The binder covered a surface of the DUF4385 domain-containing protein where several helices and two loop segments met. Leucine, methionine and aromatic side chains lay there among numerous arginines and lysines. All structures and outcomes described here were predicted by computation, and none was measured in an experiment.

Target sequence: MSNASKAKRLMDTITEAHRMSYRIGRGEQGVLTFEPYKSHILPLWRFRTVPIAKKSAEDLWKKFNEFKDQRDFVGMDMTRKFIQMGMTRAKRYANHAGGRKYAKGTNKELPKSEEHPDKKEKERASLIFRGYWERCKEDEEYQDLKTEFLKQQKEREKS

Starting sequence of the 83-residue minibinder: GRYLELLQEVEKRLQELSQASAALRAAVKAAGGDDDEDILVIGKRYENSDNPVLSRLAREFWAAFDAWNDAHEALADFIEENQ

Co-folded model of the target and the binder:
Amino acid sequence: MSNASKAKRLMDTITEAHRMSYRIGRGEQGVLTFEPYKSHILPLWRFRTVPIAKKSAEDLWKKFNEFKDQRDFVGMDMTRKFIQMGMTRAKRYANHAGGRKYAKGTNKELPKSEEHPDKKEKERASLIFRGYWERCKEDEEYQDLKTEFLKQQKEREKS
Amino acid sequence: GRYLELLQEVEKRLQELSQASAALRAAVKAAGGDDDEDILVIGKRYENSDNPVLSRLAREFWAAFDAWNDAHEALADFIEENQ
Repeated sequence: MSNASKAKRLMDTITEAHRMSYRIGRGEQGVLTFEPYKSHILPLWRFRTVPIAKKSAEDLWKKFNEFKDQRDFVGMDMTRKFIQMGMTRAKRYANHAGGRKYAKGTNKELPKSEEHPDKKEKERASLIFRGYWERCKEDEEYQDLKTEFLKQQKEREKS
Repeated sequence: GRYLELLQEVEKRLQELSQASAALRAAVKAAGGDDDEDILVIGKRYENSDNPVLSRLAREFWAAFDAWNDAHEALADFIEENQ
């Protein structure tokens, strides 16, 4: 419980300059590249089957709360972003039987499928991710730490 | 081996996703839009834009996002099956 703080935290393995380089609005630059958080969180992000996706959402929610206990904003925000991506991916898969919205290499939308066998379960998976994503966004400590983080970044940029 | 091939595919798709994201943000900035938002928000906002450059680039971003996710899932499946 309180002794979870005895384990080496990811935030303790990076410099302040590196931590401050994280961009909240740049998911592709943060979520896809920002270490050590990407490598720590990405293995939890799965979609092979609907049961795996549901477990993934639960594991990511647990991870968000672990970072919250540590007051690790970057970890919380990156985990929130993985949850958001899970919601987005599950919705896209539910709307198209092949899992693609656009024909390869084009901007032409493929027909939506109302008859594919997994649609209702994938919609349920998307709603599970959405529920967790909304809980992350509404978390008071997340919002307080976000405000603090942005303030620190703004002060650093003035220097 | 198969593990290395899957890792290389993930890295390739990540590079393509990063390029598609950068191209979309640059086009949004050039059009006077807010290019500093979450890329998922930008992608959704411009997916069906009346501006044909923005809509094309947003859809290319989504195609790259789907491809990267597929590569990640293939690697994760392989790891799980061989533990």

In the starting design, binder helix 1 lay against target E28 and L32, and helix 2 reached target Q84 and M85. Helix 3 ran from target T88, R89 and R92 to the target loop spanning W45 to R48. This design was the first lead, and each candidate was made from the current lead and compared with it.

Candidate 1 changed H to R at position 72, in helix 3, and predicted binding was reduced. The histidine had rested against target L42 and W45, with a hydrogen bond to the W45 backbone. Arginine kept these contacts and also bonded to the L42 backbone, but binder D66 lost its salt bridge to target R92, and binder N69 lost contact with target R89. A longer, positive side chain may have disturbed the seating of the helix on this basic surface. H72 was retained.

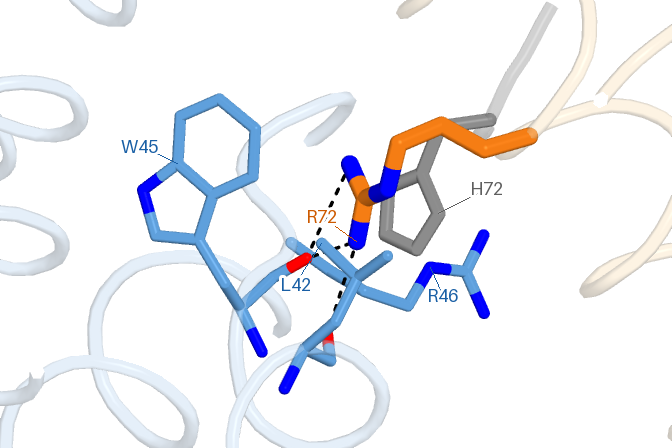
H to R at binder position 72, with the old side chain in gray, the new one in orange, and target L42, W45 and R46 in blue. Only one of the repeated predictions is pictured each time, with dashes for its possible hydrogen bonds; the text follows the consensus of the predictions, so the two can differ.

Candidate 2 changed S to L at position 18, in helix 1, which improved predicted binding. Serine had made no lasting contact with the target, whereas leucine reached target E28, L32 and T33. The larger nonpolar side chain probably extended the hydrophobic patch that binder L14 and L17 already formed around target L32. This candidate became the current lead.

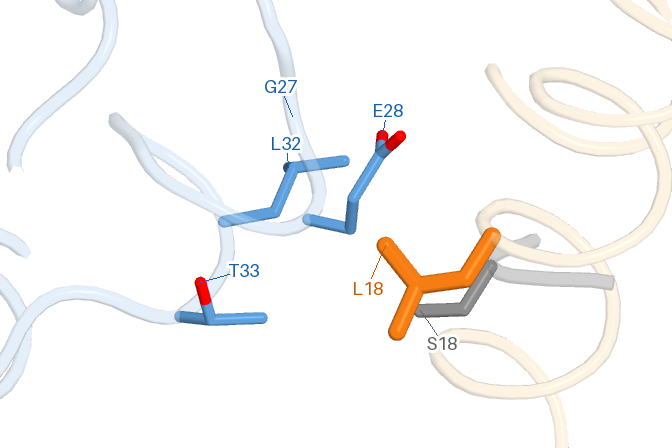
S to L at binder position 18, beside target G27, E28, L32 and T33.

Candidate 3 combined D to N at position 38, in the loop before helix 2, with W to K at position 62, in helix 3. Predicted binding was reduced. The aspartate had formed a salt bridge with target K81, which the neutral asparagine only grazed. The tryptophan had lain against target T88 and R92, and lysine replaced that packing with a positive charge close to R92. Either loss could have mattered, and their effects could not be separated. Neither change was kept.

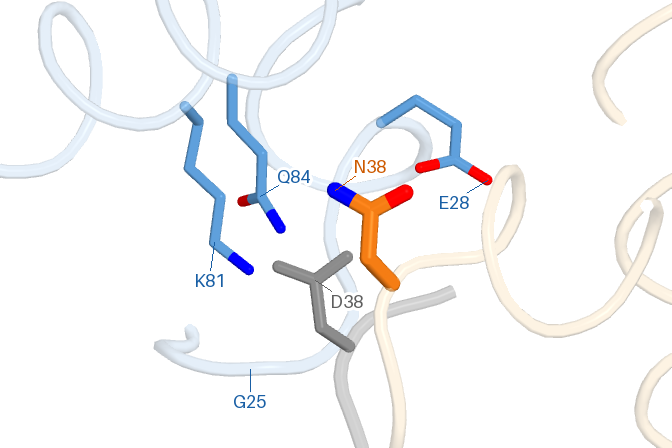
D to N at binder position 38, with target G25, E28, K81 and Q84.

With R to E at position 25, in helix 1, candidate 4 left predicted binding essentially unchanged. The binder arginine had sat near the like charge of target R26, so reversing the charge might have been expected to help. The glutamate hardly reached R26, however, and formed no salt bridge with it. The current lead kept R25.

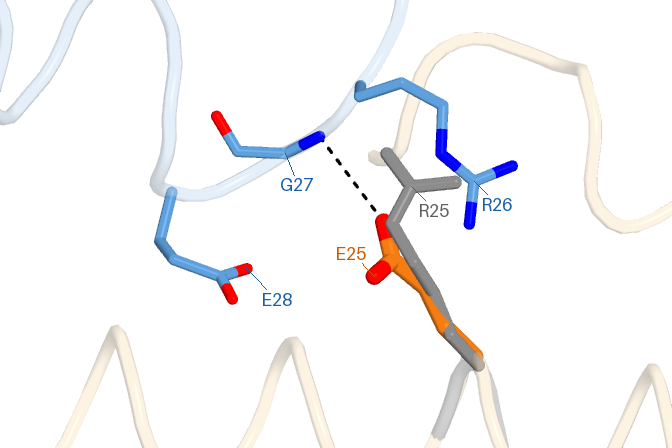
R to E at binder position 25, with the old binder overlaid on the new pose near target R26, G27 and E28.

In candidate 5, E to H at position 73, in helix 3, greatly reduced predicted binding. The glutamate had fitted against target R46, F47 and R48, forming a salt bridge with R46 and a hydrogen bond to the F47 backbone. Histidine kept only a marginal contact with R48. A carboxylate can both pair with arginine and accept a bond from a backbone amide, and the mostly neutral ring appeared to be a poor substitute. The change was discarded.

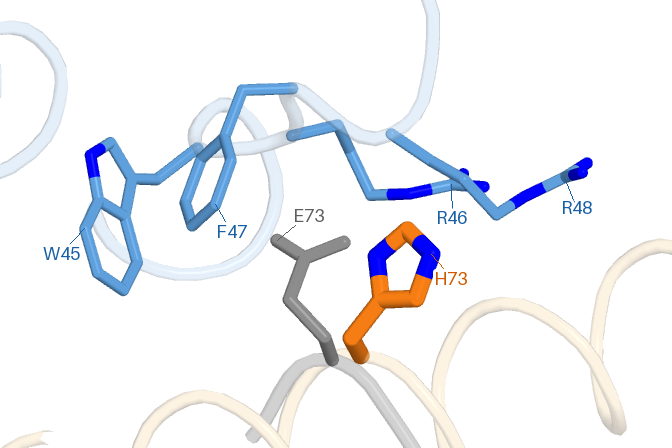
E to H at binder position 73, with target W45, R46, F47 and R48.

Candidate 6 changed L to I at position 18, and predicted binding was about the same. Isoleucine touched target E28, L32 and T33 just as leucine had, suggesting that nonpolar bulk mattered more here than where the side chain branched. Leucine stayed in the current lead.

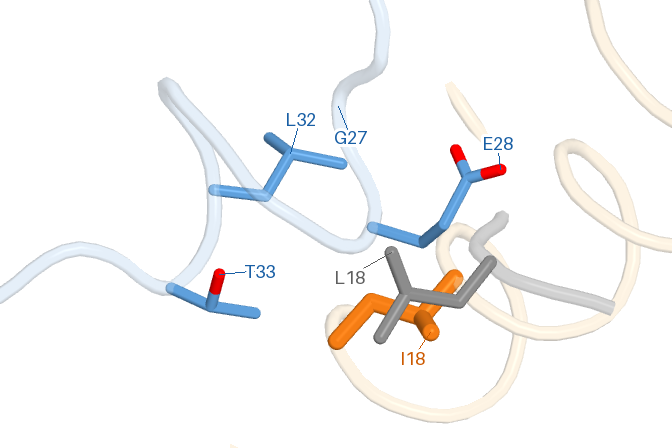
L to I at binder position 18, with target G27, E28, L32 and T33.

Candidate 7 carried N to T at position 69, in helix 3, and showed improved predicted binding. Asparagine had contacted target W45 and R89. Threonine kept both, reached target F47 and formed a hydrogen bond with R89. Its methyl and hydroxyl groups plausibly suited a site bordered by both aromatic rings and an arginine. The change joined L18 in the current lead.

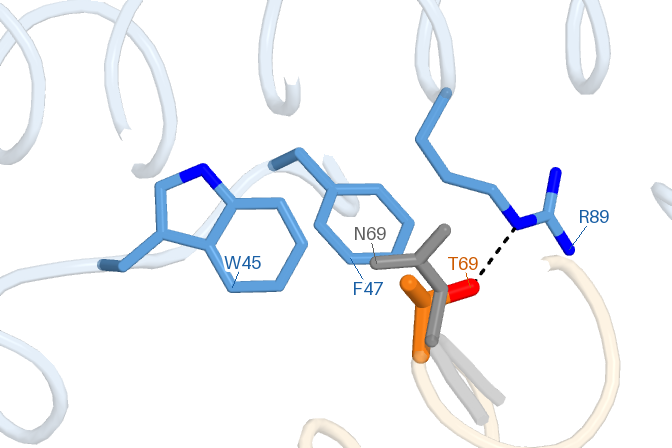
N to T at binder position 69, among target W45, F47 and R89.

Candidate 8 paired S to E at position 21, in helix 1, with D to M at position 66, in helix 3, and predicted binding improved. At position 21, a hydrogen bond to target E28 gave way to one with the backbone of target G27. At position 66, the aspartate's salt bridges to target R89 and R92 were lost, but methionine lay along both arginines and reached target Y93. Arginine offers a hydrocarbon stem and a flat face as well as a charge, so this packing may have compensated for the ion pairs. Neither change was tested alone, and both were carried into the current lead.

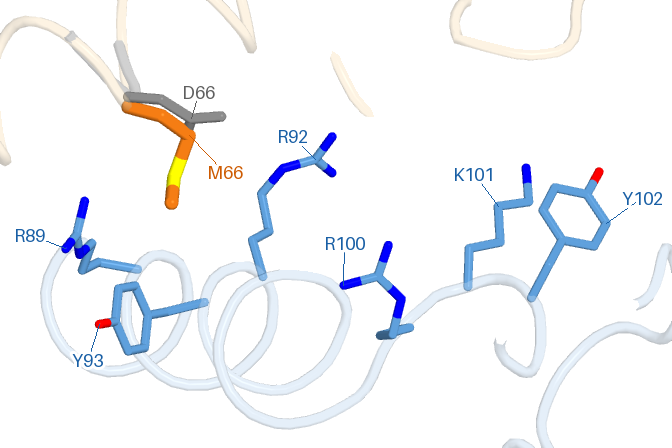
D to M at binder position 66, with target R89, R92, Y93, R100, K101 and Y102.

Candidate 9 changed L to M at position 18 and A to Q at position 74, in helix 3, leaving predicted binding largely unchanged. Methionine still met target E28 and T33 but gave up leucine's contacts with target G27 and L32. The alanine had only brushed target R48, and glutamine found no consistent partner. The pair was tolerated but not adopted.

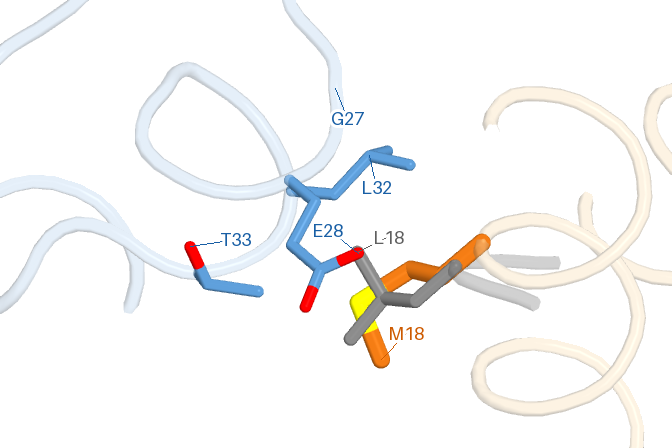
L to M at binder position 18, with target G27, E28, L32 and T33.

For candidate 10, D to Q at position 36, in the loop before helix 2, made no appreciable difference to predicted binding. The salt bridge to target R26 became a hydrogen bond to the same residue, so a negative charge did not seem necessary at this position. D36 remained.

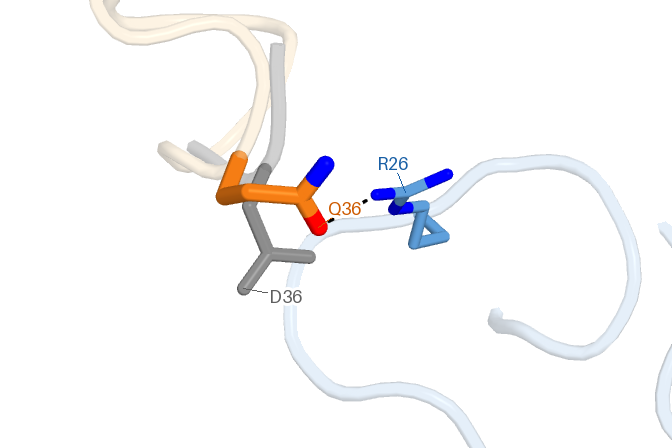
D to Q at binder position 36, beside target R26.

Candidate 11 changed E to D at position 47, in helix 2, and predicted binding was effectively unchanged. Although shorter by one methylene group, aspartate preserved the salt bridge to target R92, which probably explained the similar result. The current lead kept its glutamate.

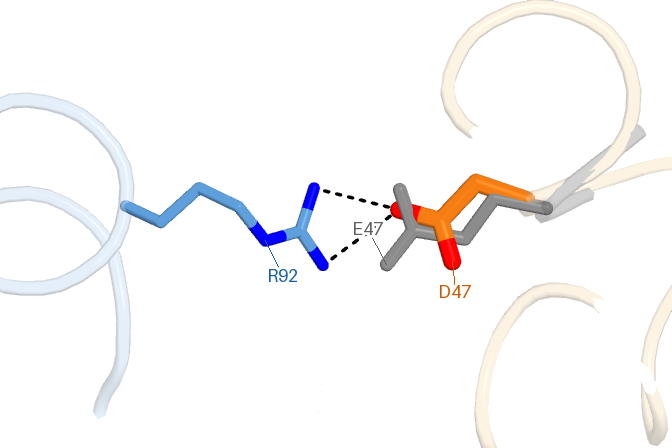
E to D at binder position 47, beside target R92.

Candidate 12 introduced L to P at position 14, in helix 1, and predicted binding stayed about the same. Leucine had leaned on target L32, which proline scarcely touched. That contact appeared dispensable, perhaps because binder L17, L18 and W68 also covered target L32. Proline usually destabilizes a helix, and the contacts did not explain why it was tolerated here. It was not carried forward.

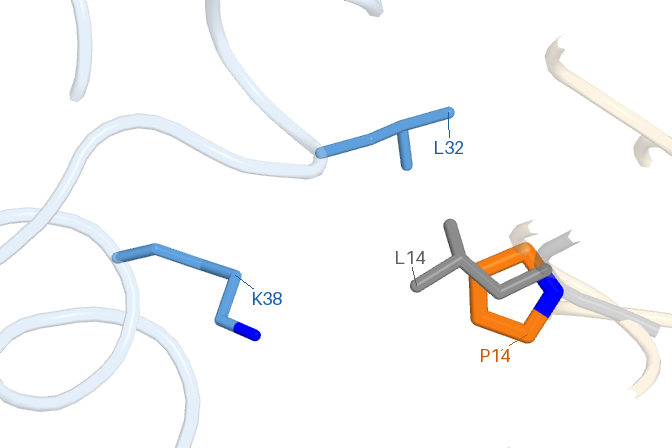
L to P at binder position 14, with target L32 and K38.

In candidate 13, E to D at position 73 left predicted binding essentially unchanged. In the current lead, the glutamate contacted target F47 and R48, bonded to the R48 backbone and formed a salt bridge with target R89. Aspartate stayed against F47 and paired with target R46 instead. Taken with the histidine result, this suggested that the site favored a negative charge but allowed different arginine partners. E73 was retained.

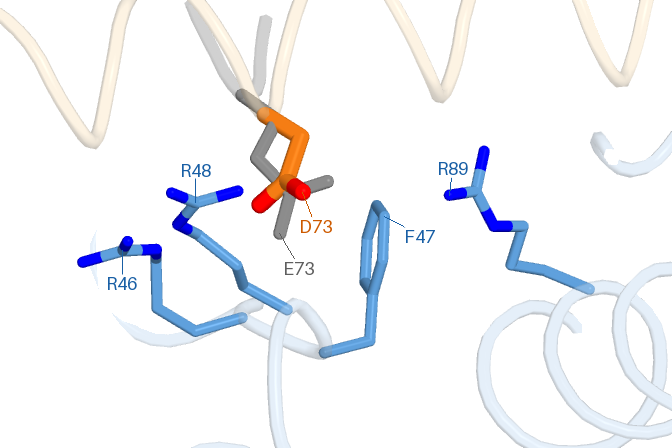
E to D at binder position 73, with target R46, F47, R48 and R89.

Candidate 14 combined D to A at position 38 with L to P at position 40, in helix 2, and together they reduced predicted binding. Alanine made a backbone hydrogen bond with target G25 but could not replace the salt bridge to target K81. Proline lost the leucine's contact with target Q84 and may also have perturbed the helix. As in candidate 3, removal of binder D38 accompanied a poorer result, but a second change again prevented assigning the cause. Both changes were dropped.

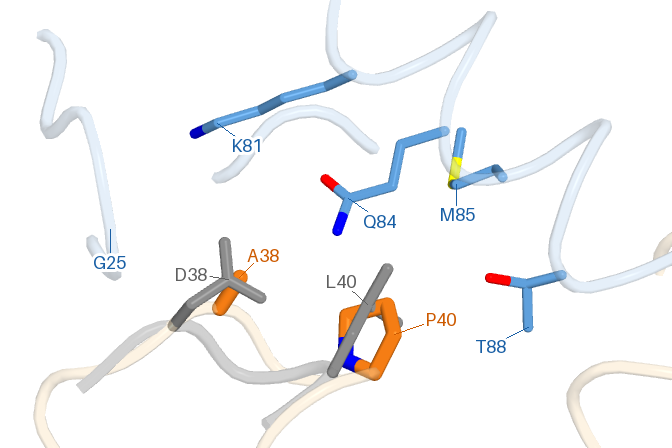
D to A at binder position 38 and L to P at position 40, with target G25, K81, Q84, M85 and T88.

Candidate 15 changed D to Y at position 36, with predicted binding about unchanged. Tyrosine gave up the salt bridge to target R26 and made only glancing contact with it. Together with the glutamine variant, this implied that the ion pair contributed little. The current lead stood.

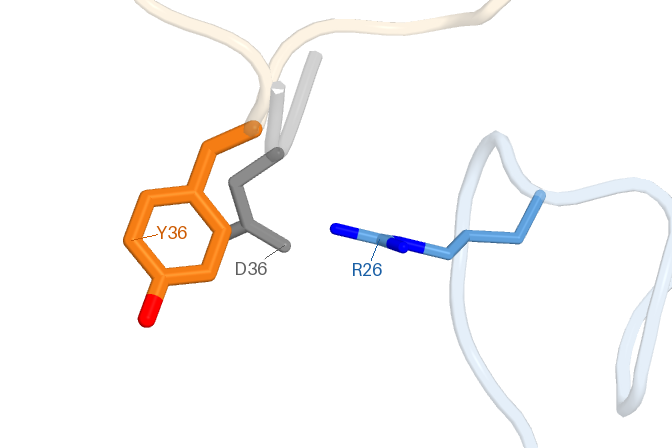
D to Y at binder position 36, beside target R26.

Candidate 16 changed F to M at position 65, in helix 3, and predicted binding was greatly reduced. The phenylalanine had spanned target M85, T88 and R89, of which methionine retained only R89. Contacts also rearranged along helix 1, where binder L17 parted from target L32 and binder L18 from target G27 and E28. The broad, rigid ring probably seated the binder against the target helix in a way that a slender, flexible chain could not. F65 was kept.

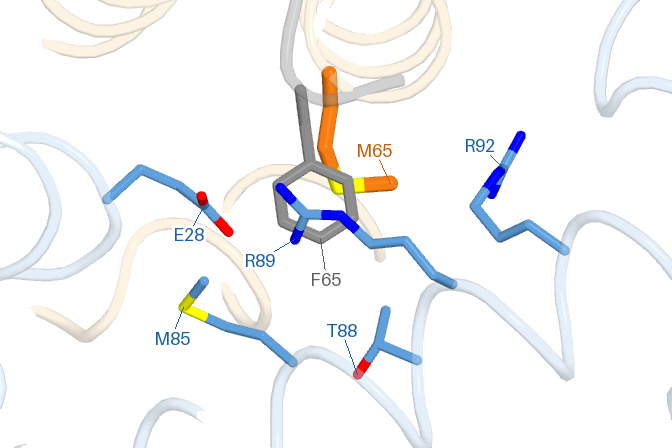
F to M at binder position 65, with target E28, M85, T88, R89 and R92.

With D to P at position 70, in helix 3, candidate 17 showed sharply reduced predicted binding. The aspartate's salt bridge to target R89 disappeared, and proline made no stable contact in its place. The binder also shifted on the target, and its L17 and L18 lost contacts. Proline lacks the amide hydrogen needed for helical bonding, so distortion of the main binding helix was a likely cause, although the lost charge could also have contributed. The change was not adopted.

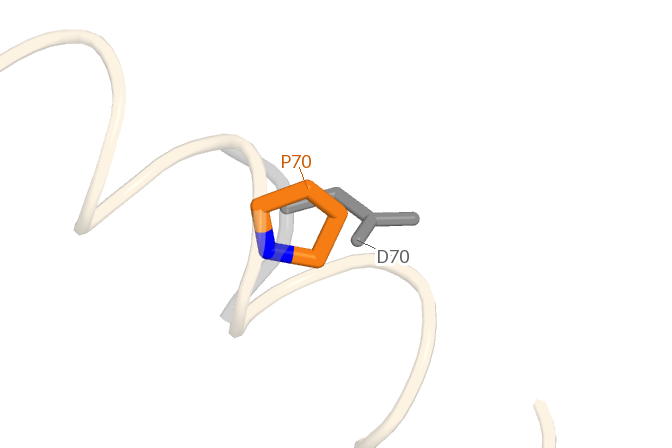
D to P at binder position 70, with the old binder overlaid on the new pose and no target residue near enough to be drawn.

Candidate 18 changed E to Y at position 73, which reduced predicted binding. Tyrosine still lay against target F47 and R48 and formed a hydrogen bond with R48. However, the salt bridge to target R89 was gone, and binder T69 lost its contact with target F47. Packing and hydrogen bonding apparently did not make up for the missing carboxylate, in keeping with the histidine and aspartate results. The glutamate stayed.

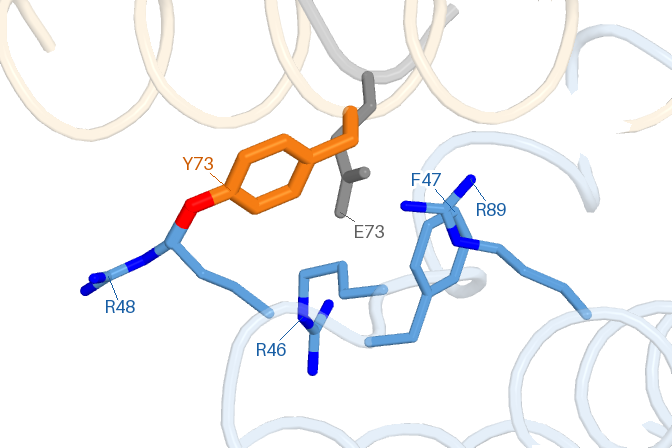
E to Y at binder position 73, with target R46, F47, R48 and R89.

The best design overall was candidate 8, which carried S to L at position 18, S to E at position 21, D to M at position 66 and N to T at position 69. Its predicted binding was greatly improved over the start, and its interface was modelled with confidence.

Final sequence: GRYLELLQEVEKRLQELLQAEAALRAAVKAAGGDDDEDILVIGKRYENSDNPVLSRLAREFWAAFMAWTDAHEALADFIEENQ

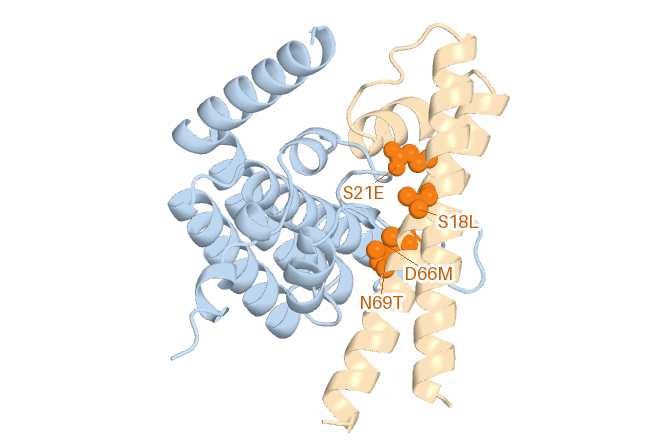
The whole final complex, with the target in pale blue, the binder in pale orange and the side chains that differ from the start as orange spheres.

Overall, the predictions favored a binder anchored by an unbroken helix 3, with an aromatic ring at position 65 against target M85, T88 and R89, and an acidic side chain at position 73 beside the target's R46 to R48 loop. They preferred threonine to asparagine at position 69 and histidine to arginine at position 72. On helix 1, they favored a sizeable nonpolar residue at position 18, facing target L32 and T33. Binder E21 and M66 were favored as a pair, and the case for keeping binder D38, L40 and W62 likewise rested on combined changes. Positions 14, 25, 36 and 47 tolerated the substitutions tried, without predicted gain. The single changes most strongly disfavored were methionine in place of the ring at position 65, proline at position 70 and histidine at position 73, with tyrosine at position 73 and arginine at position 72 also best avoided.